# Fitting a nanobody to an enterococcal single-stranded DNA-binding protein

A binder at this site must cover aromatic and aliphatic side chains that lie among charges of both signs. Burying the former is generally favorable, but burying a charge without a partner is costly. The target is a single-stranded DNA-binding protein from Enterococcus, possibly just one domain of it, and the binder is a nanobody. Nothing here was assayed: all structures and effects on binding are model predictions.

Target: LWFNQYCNLRETTYMRRADLFYQLINELDNLLVNDEFMISDMFKGFVWKKVSKADRLWLGREFLNKVKNNEVKNIKIMEKTSSNKQMYKKI

Starting nanobody: QVQLQESGGGLVQAGGSLRLSCAASGSIPGIDRMGWYRQAPGKQRELVAVILDSIPLYADSVKGRFTISRDNAKNTVYLQMDSLRPEDTAVYYCNALMKDGERLDYWGQGTQVTVSS

Here is the predicted structure of the unmutated complex.
Amino acid sequence: LWFNQYCNLRETTYMRRADLFYQLINELDNLLVNDEFMISDMFKGFVWKKVSKADRLWLGREFLNKVKNNEVKNIKIMEKTSSNKQMYKKI
Amino acid sequence: QVQLQESGGGLVQAGGSLRLSCAASGSIPGIDRMGWYRQAPGKQRELVAVILDSIPLYADSVKGRFTISRDNAKNTVYLQMDSLRPEDTAVYYCNALMKDGERLDYWGQGTQVTVSS
Repeated sequence: LWFNQYCNLRETTYMRRADLFYQLINELDNLLVNDEFMISDMFKGFVWKKVSKADRLWLGREFLNKVKNNEVKNIKIMEKTSSNKQMYKKI
Repeated sequence: QVQLQESGGGLVQAGGSLRLSCAASGSIPGIDRMGWYRQAPGKQRELVAVILDSIPLYADSVKGRFTISRDNAKNTVYLQMDSLRPEDTAVYYCNALMKDGERLDYWGQGTQVTVSS
């Protein structure tokens, strides 16, 4: 039963993006206070390499917006790196 | 095991509102996130909104019109649907995604929402 539903539902663009977003949210619980990170640090390298450019951009915008709107708490927006990557800090 | 019971569907005119409820029972601490999906006739089931703790995500088509929320004391997730349109007509399904390594889903039976023009 779950196999048929899982195969259908997990292939839509928005379901994939939701999975990425909440994987990121869950990984934040593994950070210590004052840890600094960029979004790509919160995924295994082989997983991140498979994430499309469009999904990476969407994830970046969505996460930043939720931090700014105080929906994701205890995260400080930091200055971008020299390579223009958005940095964050666990507080 | 998680059991899900939906309620709140019905017939409403365009521009109107409905509130769906989904009461969860069973292995509540094992739930990763809960959400609402919908399926219109001849179309694939699509995600409408999902919530983990107090952090929601919405499909673009409903953003600004629908609000997902959770009452932890009642183990109930709600979908407030405002400014309803005929294209929102569908069977709405509650979903719970489990934390475990297999990422198992549980589904409610579905509740019909019909928006007349």

Numbering is sequential along each chain, without an antibody scheme. Each step alters the parent, meaning the best nanobody so far, initially the starting one.

## Step 1. L52H and L57I

In the binder's CDR2 loop, Leu52 rests on target Tyr22. Leu57 lies against target Ala18, Phe21, Tyr22, Trp58 and Glu62, with a backbone hydrogen bond to Tyr22. The binder bearing both changes is predicted to stick less well than the parent, which is kept.

His52 gains a backbone bond to Tyr22, while Ile57 loses its own. The binder shifts and its framework leaves target Tyr14 and Met15, a loss that may go uncompensated.

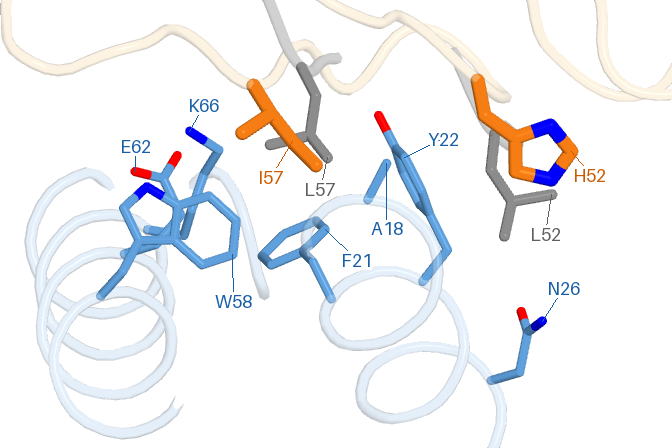
L57I and L52H near target Phe21, Tyr22 and Trp58, with old side chains gray, new ones orange and target residues blue. Throughout, dashed lines are the polar contacts of just the one model drawn; the text follows the consensus of the predictions, so the two can differ.

## Step 2. L57A, L97K and L104I

Binder Leu57 fills the patch around target Phe21 and Trp58. In CDR3, Leu97 grazes target Arg10 and Leu104 has no lasting contact. With these changes, the complex is expected to be far less stable, so they are dropped.

No reliable binding arrangement emerges. Alanine may leave a cavity, or lysine may repel Arg10, but the effects cannot be separated.

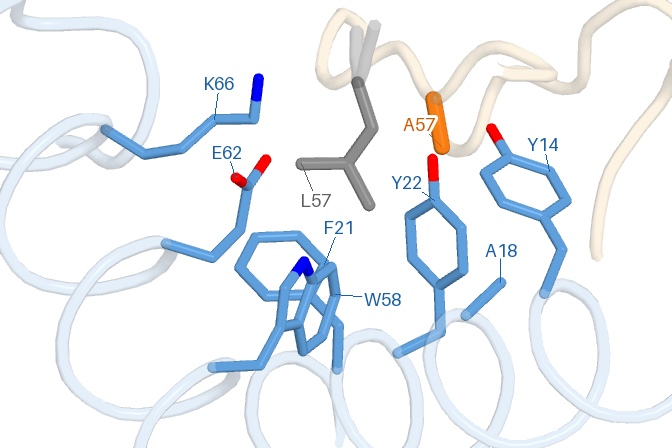
L57A beside target Phe21, Tyr22 and Trp58.

## Step 3. L52H, D53K and L57I

Binder Leu52 and Leu57 again flank target Tyr22, while Asp53 in CDR2 has no steady partner. The predicted interaction benefits, and this variant becomes the parent.

Lys53 forms a salt bridge with target Asp29. In the shifted pose, His52 packs against target Tyr22 and Ile25 and hydrogen-bonds to Asn26, while Ile57 covers Phe21, Trp58 and Glu62. Only D53K distinguishes this variant from step 1, so replacing an acid with a base near Asp29 probably explains the gain.

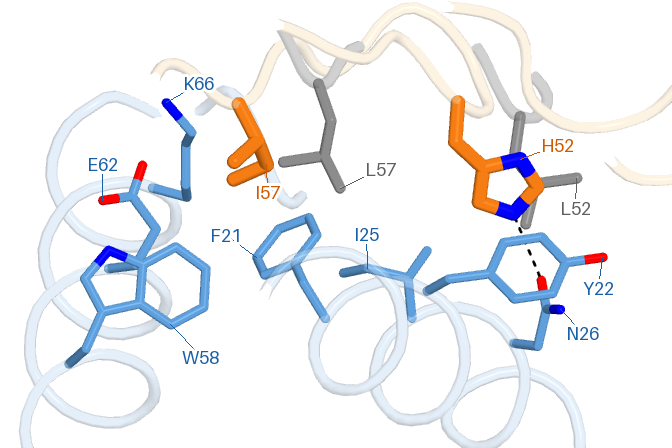
L57I and L52H among target Phe21, Tyr22, Ile25, Asn26 and Trp58.

## Step 4. D32V and V50I

Binder Asp32, in CDR1, packs against and hydrogen-bonds to target Tyr22. Val50, in CDR2, just reaches target Ala18. The variant is computed to bind much more weakly than the parent and is set aside.

Val32 loses contact, Ile50 meets Tyr22, and binder Arg33 leaves Ala18. The missing hydrogen bond or the added bulk could each unsettle the fit.

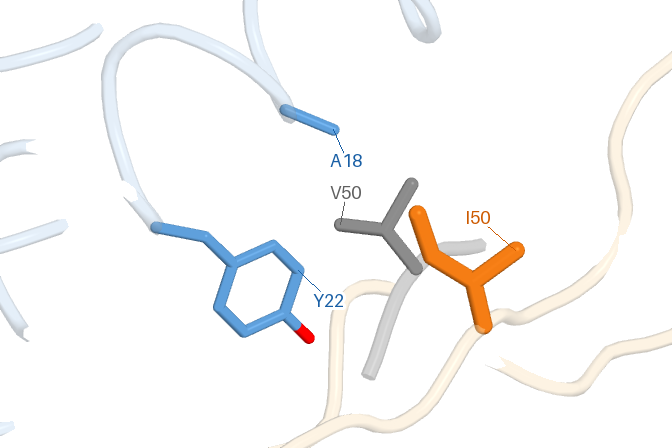
V50I beside target Ala18 and Tyr22.

## Step 5. K53H and D105Q

Binder Lys53 pairs with target Asp29. Asp105, in CDR3, pairs with target Arg16 and makes a backbone hydrogen bond with Asn8. Predicted binding is diminished by these changes, and the parent stays.

His53 reaches target Ile25 and Asn26, while Gln105 only brushes Met15. Both salt bridges disappear, and the neutral contacts apparently cannot replace them.

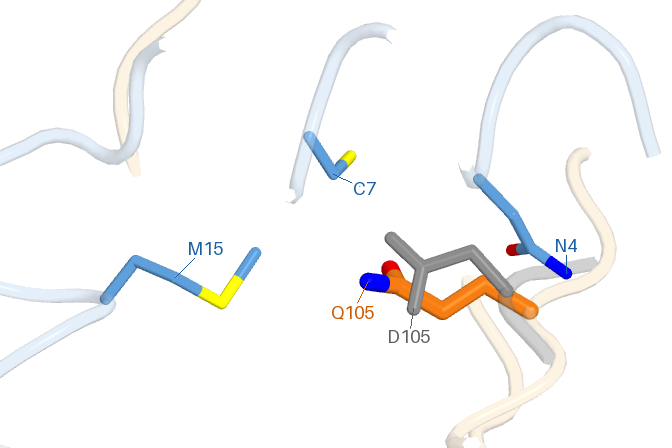
D105Q near target Asn4, Cys7 and Met15, with the old binder laid onto the new pose.

## Step 6. I55Q and D105W

Binder Ile55, in CDR2, nestles among target Phe21, Ile25, Lys66, Glu71 and Val72, and Asp105 pairs with Arg16. The binder bearing these changes is predicted to stick far worse, so neither is retained.

Its placement on the target is uncertain. A polar amide suits a greasy pocket poorly, and tryptophan cannot form a salt bridge; either could be responsible.

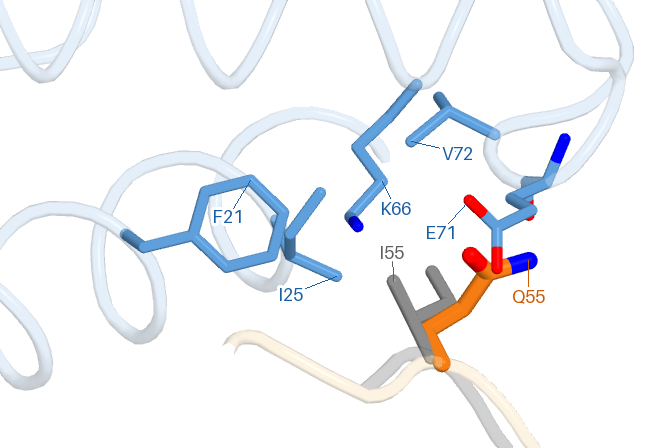
I55Q near target Phe21, Ile25 and Val72, with the variant laid onto the parent's pose.

## Step 7. R33F

Binder Arg33, in CDR1, pairs with target Asp19, hydrogen-bonds to the Ala18 backbone and packs against Ala18 and Tyr22. It also sits near the like charges of target Arg10 and Arg16. With phenylalanine here, the complex is expected to be less stable, so arginine remains.

Phe33 packs against Ala18, Asp19 and Tyr22 but makes neither polar bond. Those bonds seem to be worth more than relief from repulsion.

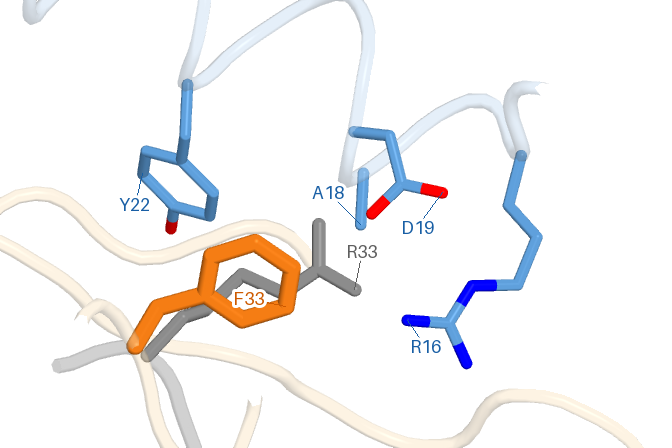
R33F among target Arg16, Ala18, Asp19 and Tyr22.

## Step 8. D32Q and N95H

Binder Asp32 hydrogen-bonds to target Tyr22, while Asn95, at the base of CDR3, has no stable contact. The predicted interaction is essentially unaffected, and the parent is kept.

Gln32 only skims target Tyr22 and Asn26. The binder shifts so that His95, Tyr37 and Trp107 meet target Met15. This packing may offset the lost hydrogen bond.

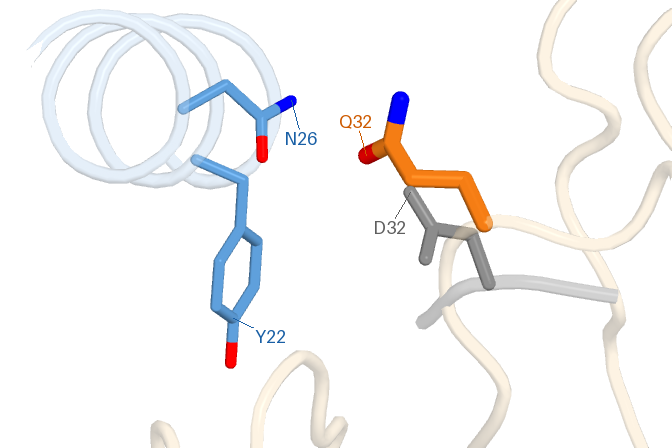
D32Q beside target Tyr22 and Asn26.

## Step 9. H52N, I57F and N95A

Binder His52 touches target Tyr22, Ile25 and Asn26, Ile57 covers Phe21, Trp58 and Glu62, and Asn95 has no regular partner. Against the parent, this variant is computed to bind more weakly and goes no further.

Asn52 retains only Tyr22, and Ala95 stays out of contact. Phe57 keeps Trp58 but trades its other partners for target Arg17, Ala18 and Tyr22. The shorter amide or the larger ring may spoil the seating of CDR2.

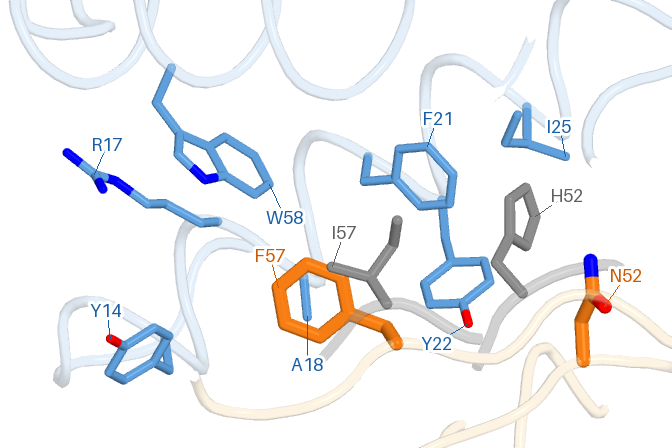
I57F and H52N near target Ala18, Phe21, Tyr22 and Trp58.

## Step 10. I57T and L104V

Binder Ile57 packs against target Phe21, Trp58 and Glu62, and Leu104 against target Leu9. Modelled binding is greatly diminished, and both changes are discarded.

Thr57 keeps Trp58 and meets Tyr22 but loses Phe21 and Glu62. Val104 loses contact, and binder Asp105 parts from target Arg16. Shrinking both side chains plausibly leaves too little nonpolar surface buried.

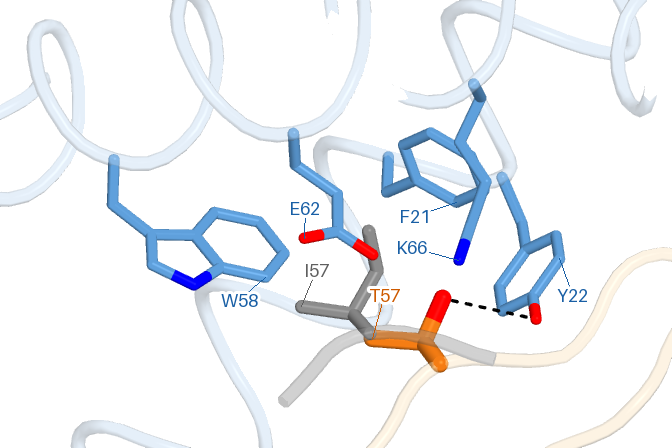
I57T near target Phe21, Tyr22, Trp58 and Glu62.

## Step 11. K53H

Binder Lys53 forms the salt bridge to target Asp29. The binder bearing histidine here is predicted to stick far worse than the parent, so lysine stays.

His53 merely grazes target Asn26, and binder His52 loses its bond to that residue. Shorter and mostly neutral, histidine appears unable to pair with Asp29. The predicted loss is milder in step 5, perhaps because D105Q permits another pose.

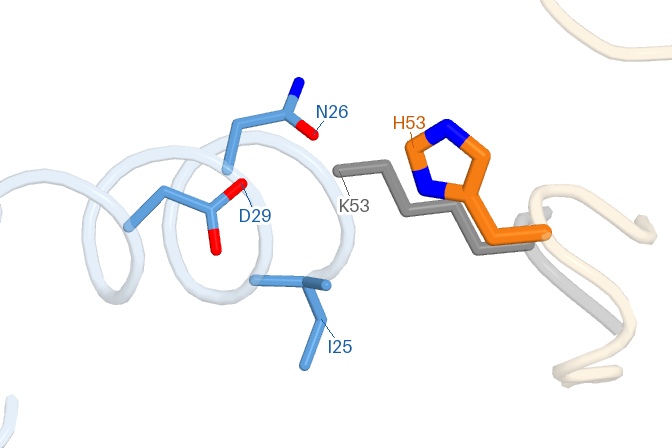
K53H near target Ile25, Asn26 and Asp29.

## Step 12. D105E

Binder Asp105 pairs with target Arg16 and shares a backbone hydrogen bond with Asn8. With glutamate here, the complex is expected to be more stable, and this variant becomes the parent.

Glu105 keeps the salt bridge but loses the backbone bond and approaches the like charge of target Asp19. Its longer reach may allow a better pose, though the contacts alone do not explain the gain.

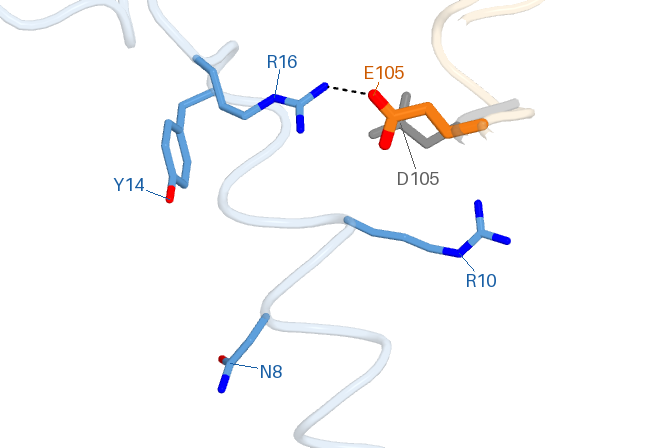
D105E near target Asn8, Arg10 and Arg16.

## Step 13. K53Q, M98Y and E105D

Binder Lys53 and Glu105 pair with target Asp29 and Arg16, respectively, and Met98 in CDR3 lightly touches Tyr22. The predicted interaction suffers badly, so the parent stands.

Gln53 only brushes target Ile25 and Asn26, and Tyr98 finds no partner. Asp105 pairs with target Arg10 and Arg16. Losing the Asp29 bridge is a likely cost, as in step 11, although this variant also undoes step 12.

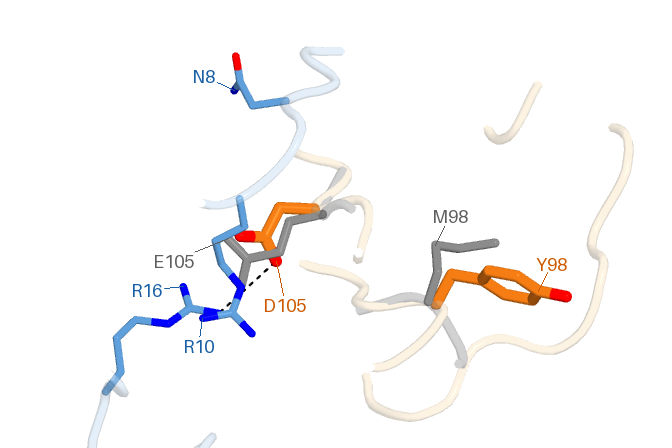
E105D and M98Y with target Asn8, Arg10 and Arg16, the old binder laid onto the new pose.

## Step 14. I55L

Binder Ile55 packs against target Phe21, Ile25, Lys66 and Glu71. The leucine variant is computed to bind more weakly than the parent and is not adopted.

Leu55 gains target Val72 and a backbone bond to Tyr22 but loses Phe21, while binder Asp32 leaves Tyr22. In this version of the loop, the different branching seems to disturb neighboring contacts.

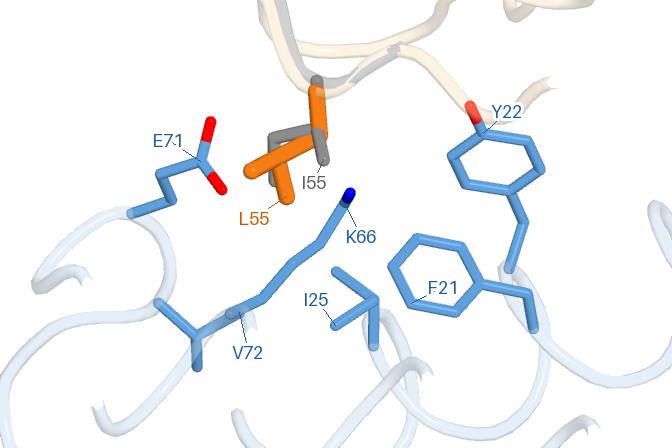
I55L among target Phe21, Tyr22, Ile25 and Val72, with the old binder laid onto the new pose.

## Step 15. I55L and K99Y

Binder Ile55 occupies the pocket by target Phe21 and Ile25, while Lys99 in CDR3 has glancing contact with Tyr22. Predicted binding is diminished, and the parent is retained.

Tyr99 makes no lasting contact. Leu55 touches both Phe21 and Val72, yet again bonds to Tyr22 through its backbone while binder Asp32 lets go. That rearrangement, shared with step 14, may be the cost.

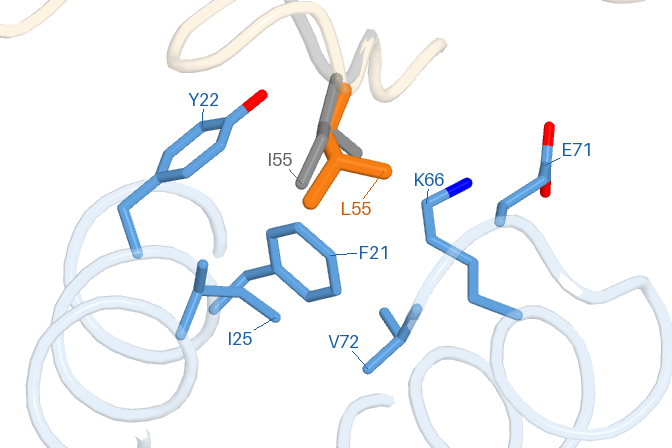
I55L near target Phe21, Tyr22 and Val72, with the old binder laid onto the new pose.

## Step 16. D32L and P56E

Binder Asp32 hydrogen-bonds to target Tyr22, and the backbone of Pro56, in CDR2, bonds to target Lys66. The binder bearing both changes is predicted to stick far less well, and neither is kept.

Leu32 packs against Tyr22 without a hydrogen bond, while Glu56 preserves the backbone bond. These modest differences hardly explain so large an effect; losing proline's rigidity may contribute.

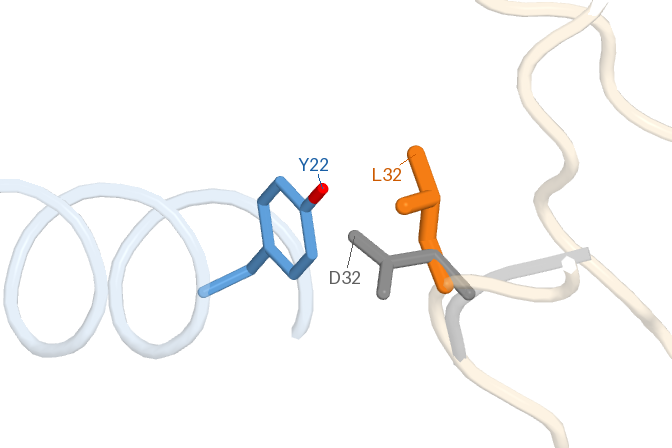
D32L beside target Tyr22, with the old binder laid onto the new pose.

## Step 17. S54G and I55L

Binder Ser54, in CDR2, has no steady contact, while Ile55 lies against target Phe21, Ile25, Lys66 and Glu71. With both changes, the complex is expected to be more stable, and they are carried forward.

Gly54 remains out of contact. Leu55 keeps all of isoleucine's partners and adds target Val72, while binder Asp32 stays on Tyr22. Only S54G separates this variant from step 14, suggesting that glycine's backbone freedom lets leucine fit without disturbing its neighbors.

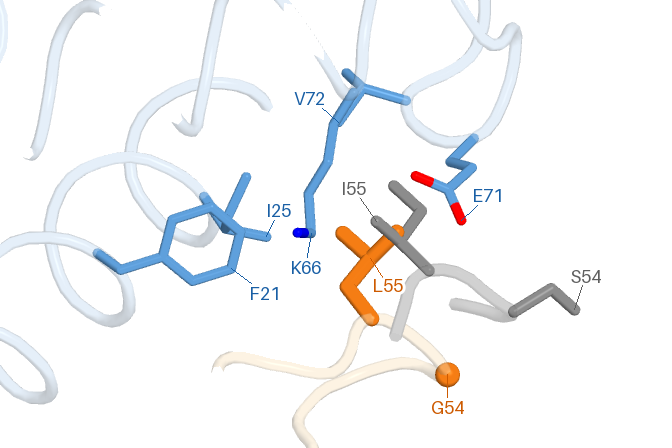
I55L and S54G near target Phe21, Ile25, Lys66, Glu71 and Val72.

## What this target asks of a binder

The best design comes from step 17 and carries L52H, D53K, S54G, I55L, L57I and D105E. It is predicted to bind far better than the starting nanobody, with a confidently modelled interface.

Final nanobody: QVQLQESGGGLVQAGGSLRLSCAASGSIPGIDRMGWYRQAPGKQRELVAVIHKGLPIYADSVKGRFTISRDNAKNTVYLQMDSLRPEDTAVYYCNALMKDGERLEYWGQGTQVTVSS

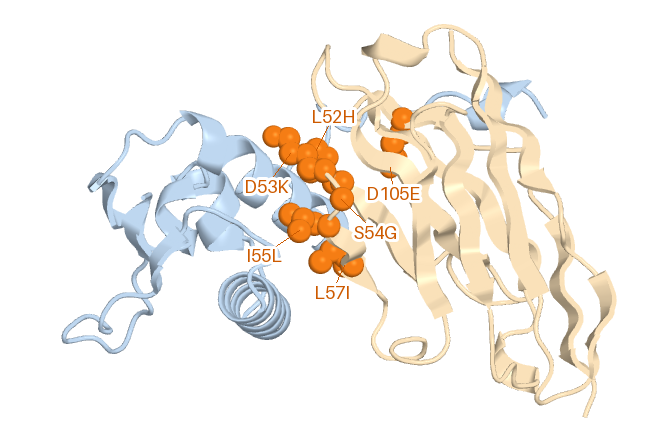
The whole final complex, with the target pale blue, the binder pale orange and side chains that differ from the start as orange spheres.

The predictions favor a CDR2 loop that sets branched aliphatic side chains against the target's nonpolar patches: Leu55 by Phe21, Ile25 and Val72, and Ile57 by Phe21 and Trp58. Leucine at 55 is favored only alongside Gly54. Binder His52 and Asp32 surround target Tyr22, combining packing with hydrogen bonds to Asn26 and Tyr22, respectively.

Around this core, the predictions favor long, complementary charged side chains: binder Lys53 for target Asp29, Arg33 for Asp19, and Glu105 for Arg16.

The clearest things to avoid are losses of positive charge at binder positions 53 and 33. Small, polar or aromatic residues at 57, glutamine at 55, nonpolar residues at 32 and neutral ones at 105 also appear in disfavored variants, but always with other changes, so those warnings are less certain.